Side-chain swaps in a minibinder designed against an XRE-family HTH domain

The target is the XRE-family HTH domain of a DNA-binding transcriptional regulator from Bacillales.

Target sequence: MRHWLIIARTEGEVSFTQEEIATKVNVKRQYYGMIEKGTRTPSVSLAKRIANILNFNWVIFFDSKGNNMLLSEADLHRKSEYKSDIS

Starting binder sequence: SPRVNLARGVFKELQRMLASDDDDLEDFMDLFNVFMSTVSKVLNVEPGVSKKEKKEMRRMRKIAKKIKPKFIPKQKLLAALGGGKGAKAKNNQ

The predicted pose of the binder on its target:
Amino acid sequence: MRHWLIIARTEGEVSFTQEEIATKVNVKRQYYGMIEKGTRTPSVSLAKRIANILNFNWVIFFDSKGNNMLLSEADLHRKSEYKSDIS
Amino acid sequence: SPRVNLARGVFKELQRMLASDDDDLEDFMDLFNVFMSTVSKVLNVEPGVSKKEKKEMRRMRKIAKKIKPKFIPKQKLLAALGGGKGAKAKNNQ
Repeated sequence: MRHWLIIARTEGEVSFTQEEIATKVNVKRQYYGMIEKGTRTPSVSLAKRIANILNFNWVIFFDSKGNNMLLSEADLHRKSEYKSDIS
Repeated sequence: SPRVNLARGVFKELQRMLASDDDDLEDFMDLFNVFMSTVSKVLNVEPGVSKKEKKEMRRMRKIAKKIKPKFIPKQKLLAALGGGKGAKAKNNQ
């Protein structure tokens, strides 16, 4: 489970459903769901597109330590400081 | 070490890209450059890296240098180096 990715999608300045991200990066929702589960690793091209939308460094997808990247969580927290929005 | 972990994961993806034809040259080169830069930092800058880890990084770097010419089709490699047809010379002199 890539928890840092779930947090990036749900707790950023703009939150997205899995369907919304999948549509934006032109993959099936089920495939995006497997990326969040950690059962699939995205291509470099897909990793860059996801990271651009969710505003993190795409190389995190390829770290062998896996899912414990608090940097993305901290970045998302910092961006949510613009809390004029609720969702 | 964070850089050792990154180098290991990036190396695995370079090997996957070699086994698949779905990735373009720009994406491969971006990842290859991340790998080479990361390994260089592990070998030259990062404190607390064991002899075993450095040996692993040198081995992986040697293998990655072989992956690059296998991944890039000759035409793509020649285009990246400014060549068209003819592998060595752009001109026929």

None of these binders has been made or assayed, and all structures and effects on binding are computed.

The first variant, L6V/R16L/D27N, sharply decreases predicted affinity relative to the starting design, the initial baseline. It yields no reliable pose, so only the old contacts can be examined. Binder Leu6 packs against target Val59 and Asp63, while Arg16 only grazes target Ser43. Binder Asp27 forms a salt bridge with target Lys48 and a hydrogen bond to the Ser45 backbone. Neutral asparagine cannot supply that charge and valine has less reach than leucine, so either swap could contribute.

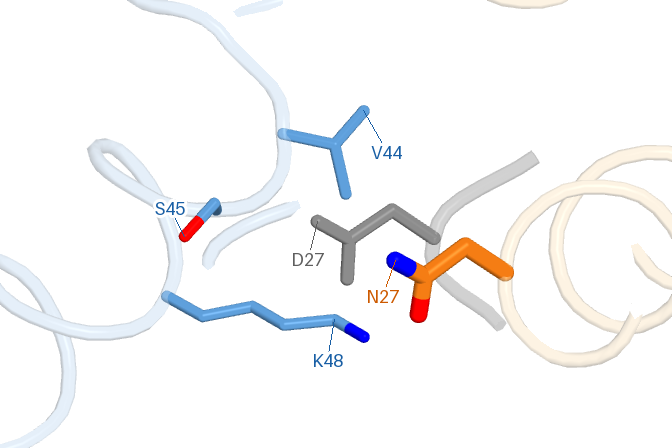
D27N overlaid on the earlier pose near target Val44, Ser45 and Lys48, with the old side chain gray, the new one orange and target residues blue. Only one of the repeated predictions is pictured each time, with dashes for its possible hydrogen bonds; the description keeps to bonds found in a majority of the models.

N5D/E13Q/M60Q increases predicted affinity and becomes the baseline. In the binder's first helix, Asp5 retains the asparagine's hydrogen bonds to target Ser64 and its packing against Lys65, whose positive charge may suit an acidic neighbor. Gln13 lies against target Phe62 as glutamate did, and position 60, in the third helix, makes no lasting contact. The pose shifts, but no single swap can be credited.

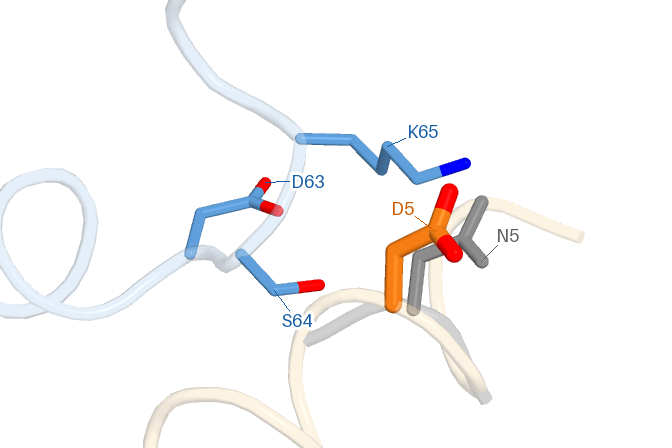
N5D near target Asp63, Ser64 and Lys65, with the old binder overlaid on the new pose.

V10A/K62R is predicted to be tolerated, with no clear gain, and the baseline stands. Binder Val10 forms a backbone-to-backbone hydrogen bond with target Phe62, whereas Ala10 only brushes that residue in a shifted pose. The binder's own position 62, in the third helix, does not engage the target as lysine or arginine.

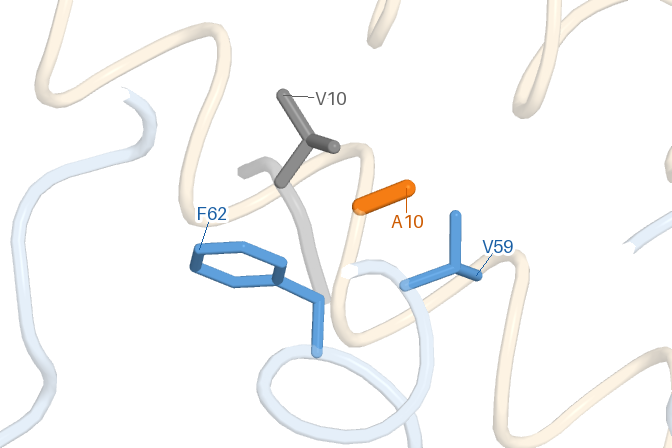
V10A beside target Val59 and Phe62.

With F71Y/G86A, predicted affinity is essentially unchanged, and neither swap is kept. Binder position 71, in the third helix, and position 86, in a loop, lack steady target contacts before and after. A shift in pose brings binder Asp23 against target Ser43 and Val44, to no evident benefit.

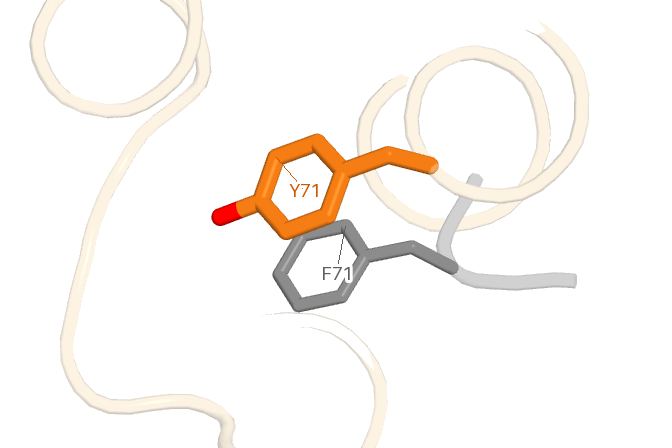
F71Y, with no target residue close enough to be drawn.

D24S/K62R is expected to help, and both swaps enter the baseline. Neither binder residue, Ser24 in a loop or Arg62 in the third helix, holds a target contact, and neither did before. The pose shifts and binder Asp30 loses its packing against target Lys48, though their salt bridge remains. The contacts do not explain the gain.

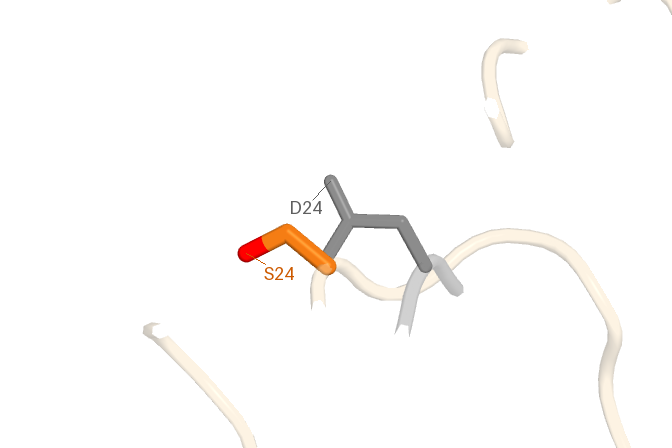
D24S, with no target residue near enough to be shown.

R8W/D27F/N33Y is predicted to be severely damaging and is discarded. No dependable pose emerges. In the baseline, binder Arg8 lightly touches target Ser64 and Asn33 has no steady partner, but Asp27, in the second helix, packs against target Val44 and pairs with Lys48. Replacing that carboxylate with a phenyl ring is a plausible cause, although the other two aromatics could also interfere.

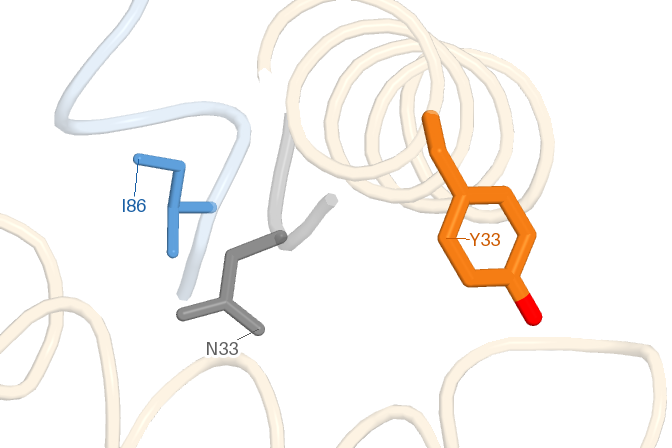
N33Y overlaid on the earlier pose near target Ile86.

Predicted affinity falls steeply with R16Y/D30L/S37H, which is also set aside. The binding mode becomes uncertain. Binder Arg16 and Ser37 had only glancing contacts, with target Thr41 and Asp85 respectively. Asp30, one helical turn from Asp27, rests on target Trp58 and forms a second salt bridge to Lys48. Leucine might still pack against the indole ring but cannot replace the ion pair.

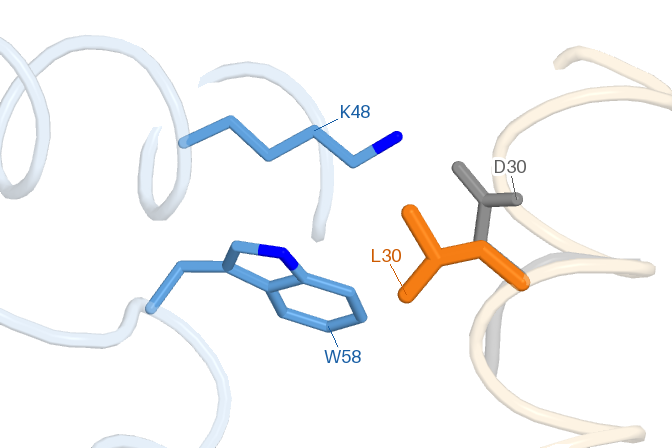
D30L overlaid on the earlier pose near target Lys48 and Trp58.

Q13E/R62K, which restores two starting residues, is expected to hurt, so the baseline keeps Gln13 and Arg62. Binder Glu13 still packs against target Phe62, and binder Lys62 has no steady partner. The shifted pose even adds packing of binder Asp27, Asp30 and Val34 against target Ser45, Lys48 and Trp58, respectively, so lost contacts are not the explanation. A neutral amide may suit the aromatic neighbor better than a carboxylate, but the two reversions are not separated.

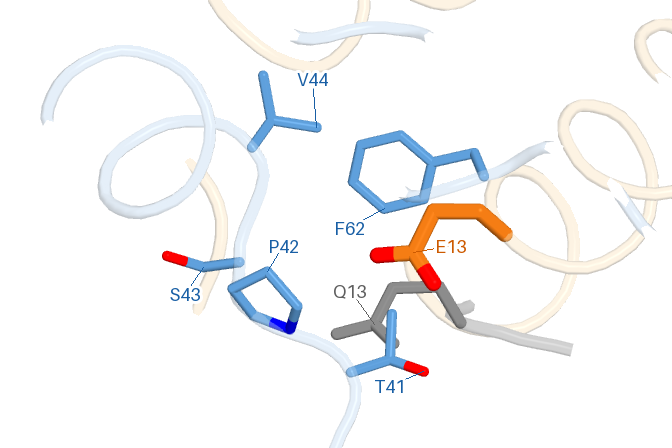
Q13E beside target Thr41, Pro42, Ser43, Val44 and Phe62.

For G9M/D27W, predicted affinity decreases greatly, and the baseline is retained. The complex cannot be modelled with confidence. Binder Gly9 just touches target Phe62 and Ser64, where a long methionine may not fit. Tryptophan at binder position 27 gives up the salt bridge to target Lys48 and adds considerable bulk beside Val44.

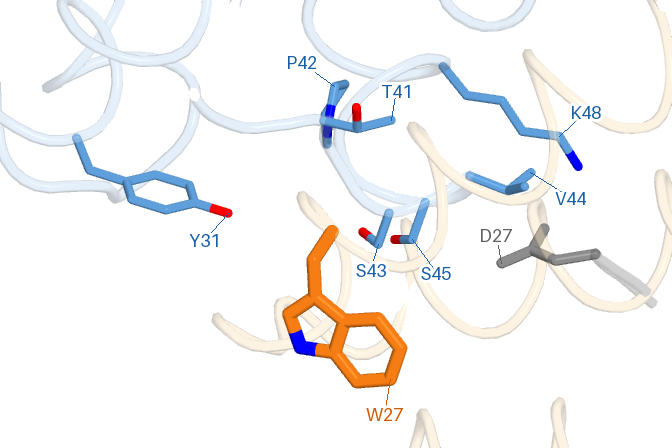
D27W overlaid on the earlier pose, with target residues including Val44, Ser45 and Lys48.

D27M/L31V is expected to hurt badly and is not carried forward. Again there is no trustworthy pose. Methionine is flexible but has no charge to offer target Lys48. Binder Leu31 packs against target Trp58, and valine, being shorter and less favorable in a helix, may weaken that hydrophobic contact.

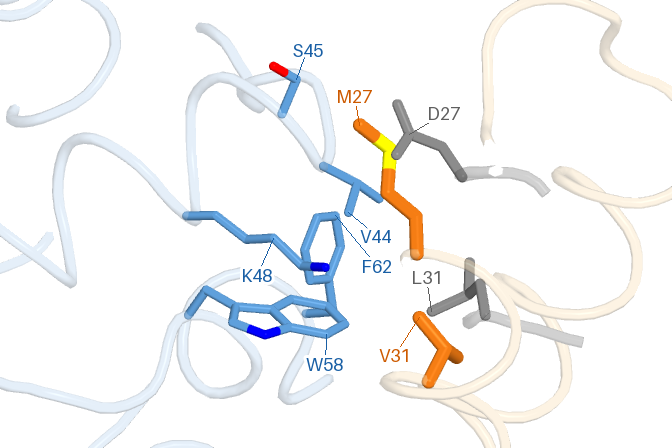
D27M and L31V near target Val44, Ser45, Lys48, Trp58 and Phe62.

A large decrease in predicted affinity follows G9P/Q13Y/V34F, leaving the baseline in place. The pose is unresolved, and each swap is suspect. Proline at binder position 9 could distort the first helix, next to the backbone hydrogen bond from Val10 to target Phe62. Tyr13 enlarges a residue already lying against Phe62, and Phe34 may crowd the space where binder Val34 meets target Val59 and Ile86.

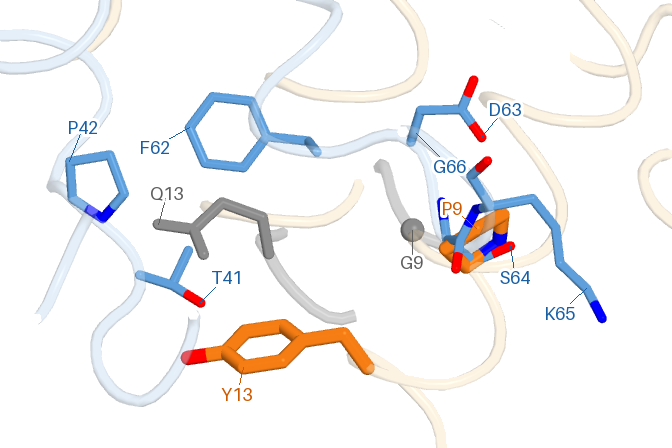
Q13Y and G9P overlaid on the earlier pose, with target residues including Phe62, Asp63 and Ser64.

V10L/Q13H/S37E decreases predicted affinity and is dropped. Binder Leu10 keeps the backbone hydrogen bond to target Phe62 and adds packing against it, while His13 packs there as glutamine did. Glu37 loses the serine's faint contact with target Asp85, possibly through charge repulsion. The contacts offer no clear cause, but extra packing on Phe62 is evidently no guarantee of improvement.

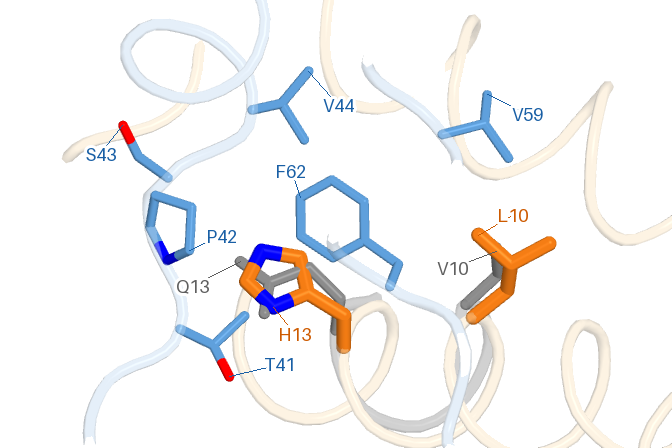
Q13H and V10L, with target residues including Val44, Val59 and Phe62.

D5L/L6D/D27E is predicted to be highly damaging, and the baseline holds. No credible pose is obtained. Leucine at binder position 5 removes the negative charge beside target Lys65. Aspartate at position 6 would replace hydrophobic packing on target Val59 and put a like charge near Asp63. Glu27 preserves the charge that pairs with target Lys48 but lengthens the side chain, and its own effect is obscured by these harsher swaps.

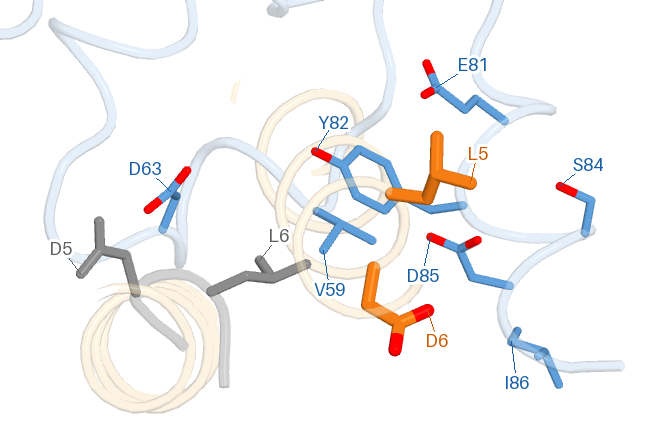
L6D and D5L overlaid on the earlier pose, with target residues including Val59 and Asp63.

With V10T/K41R, predicted affinity drops markedly, and both swaps are rejected. The pose is no longer well defined. Binder Lys41, in the second helix, had no steady target contact, and arginine preserves its charge. Threonine resembles Val10 in size but brings a hydroxyl close to target Phe62. That polarity may be unwelcome, although the contacts do not account for so large a loss.

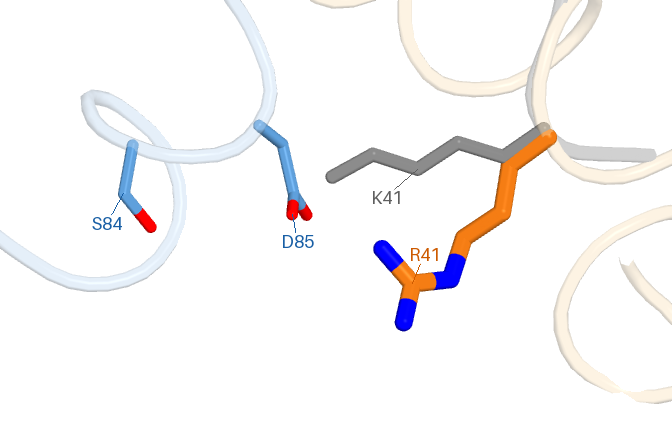
K41R overlaid on the earlier pose near target Ser84 and Asp85.

G9F/V34I/K41M is expected to hurt substantially and is not adopted. The binder takes up a different pose. Its Phe9 packs against target Thr41 and Phe62, Ile34 keeps target Val59 but exchanges Ile86 for Leu70, and Met41 reaches target Met69. The added bulk at positions 9 and 34 may displace the helices into an arrangement that fits less well despite its new hydrophobic contacts.

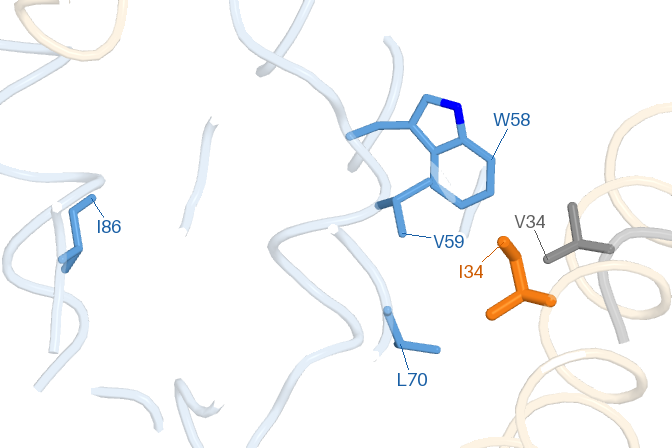
V34I among target Trp58, Val59, Leu70 and Ile86.

R3D/V10A/D21G is predicted to be advantageous and becomes the baseline. Binder position 3, in the first helix, and position 21, in a loop, have no steady target contact in either form. This time Ala10 keeps the backbone hydrogen bond to target Phe62, and the shifted pose adds packing of binder Asp30 on target Lys48 and Val34 on Trp58. Alanine favors helices and may let the binder settle closer. However, V10A brought no gain alongside K62R, so it cannot take sole credit.

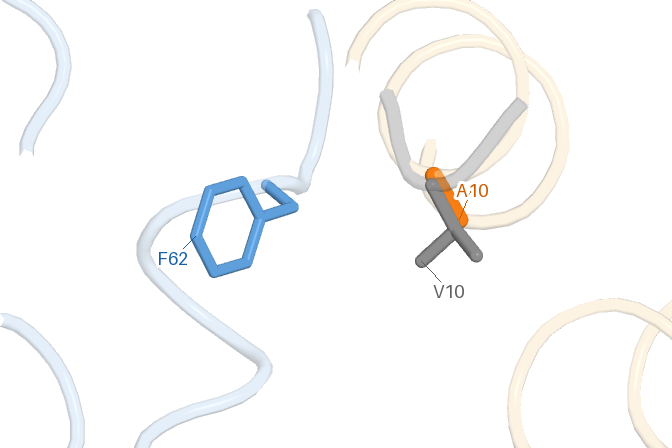
V10A beside target Phe62, with the old binder overlaid on the new pose.

Q13H/D30I/L31A strongly decreases predicted affinity and is discarded. No convincing pose remains. Isoleucine cannot maintain the salt bridge from binder Asp30 to target Lys48, and alanine removes most of the Leu31 side chain that covers target Val44 and Trp58. His13 was compatible with packing on target Phe62 earlier, making the second-helix swaps the likelier cause.

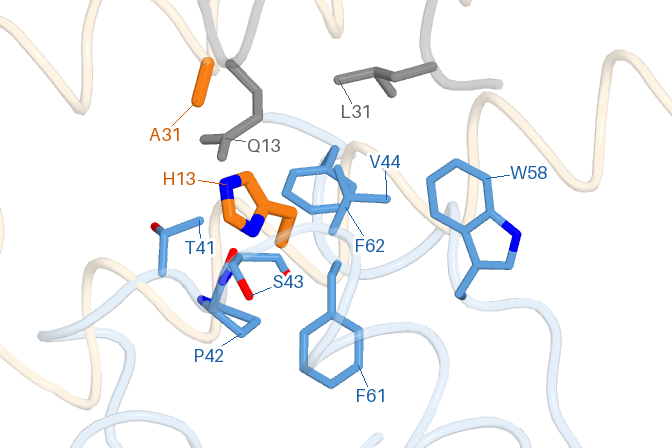
Q13H and L31A overlaid on the earlier pose, with target residues including Val44, Trp58 and Phe62.

The best design overall carries R3D/N5D/V10A/E13Q/D21G/D24S/M60Q/K62R. Its predicted affinity is far higher than that of the starting design, and its interface is modelled with confidence.

Final binder sequence: SPDVDLARGAFKQLQRMLASGDDSLEDFMDLFNVFMSTVSKVLNVEPGVSKKEKKEMRRQRRIAKKIKPKFIPKQKLLAALGGGKGAKAKNNQ

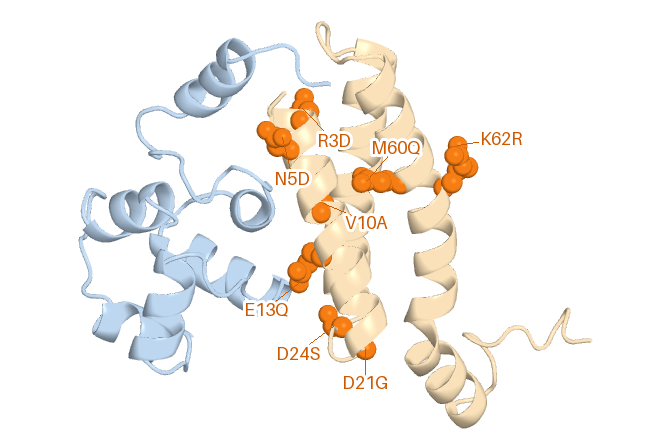
The final complex, with the target pale blue, the binder pale orange and side chains that differ from the start as orange spheres.

Against this target, the predictions favor two helices that combine hydrophobic packing with an acidic pair. Binder Asp27 and Asp30 both form salt bridges to target Lys48. Aliphatic side chains cover the nonpolar surface, with binder Leu6 on target Val59, Met17 on Val44, Leu31 on Val44 and Trp58, and Val34 on Trp58 and Val59. Around target Phe62, the preferred combination is Gly9, a small nonpolar residue at position 10 whose backbone makes the hydrogen bond, and neutral Gln13. Binder Asp5 hydrogen-bonds to target Ser64 and lies against Lys65, despite the nearby like charge of Asp63.

The predictions argue against replacing Asp27 or Asp30, shortening Leu6 or Leu31, enlarging positions 9 or 34, and introducing leucine or threonine at position 10. Every variant combines several swaps, so these preferences are inferences from recurring patterns. Each predicted gain also includes a swap with no steady target contact, which suggests that positions outside the interface are worth exploring while the central contacts are preserved.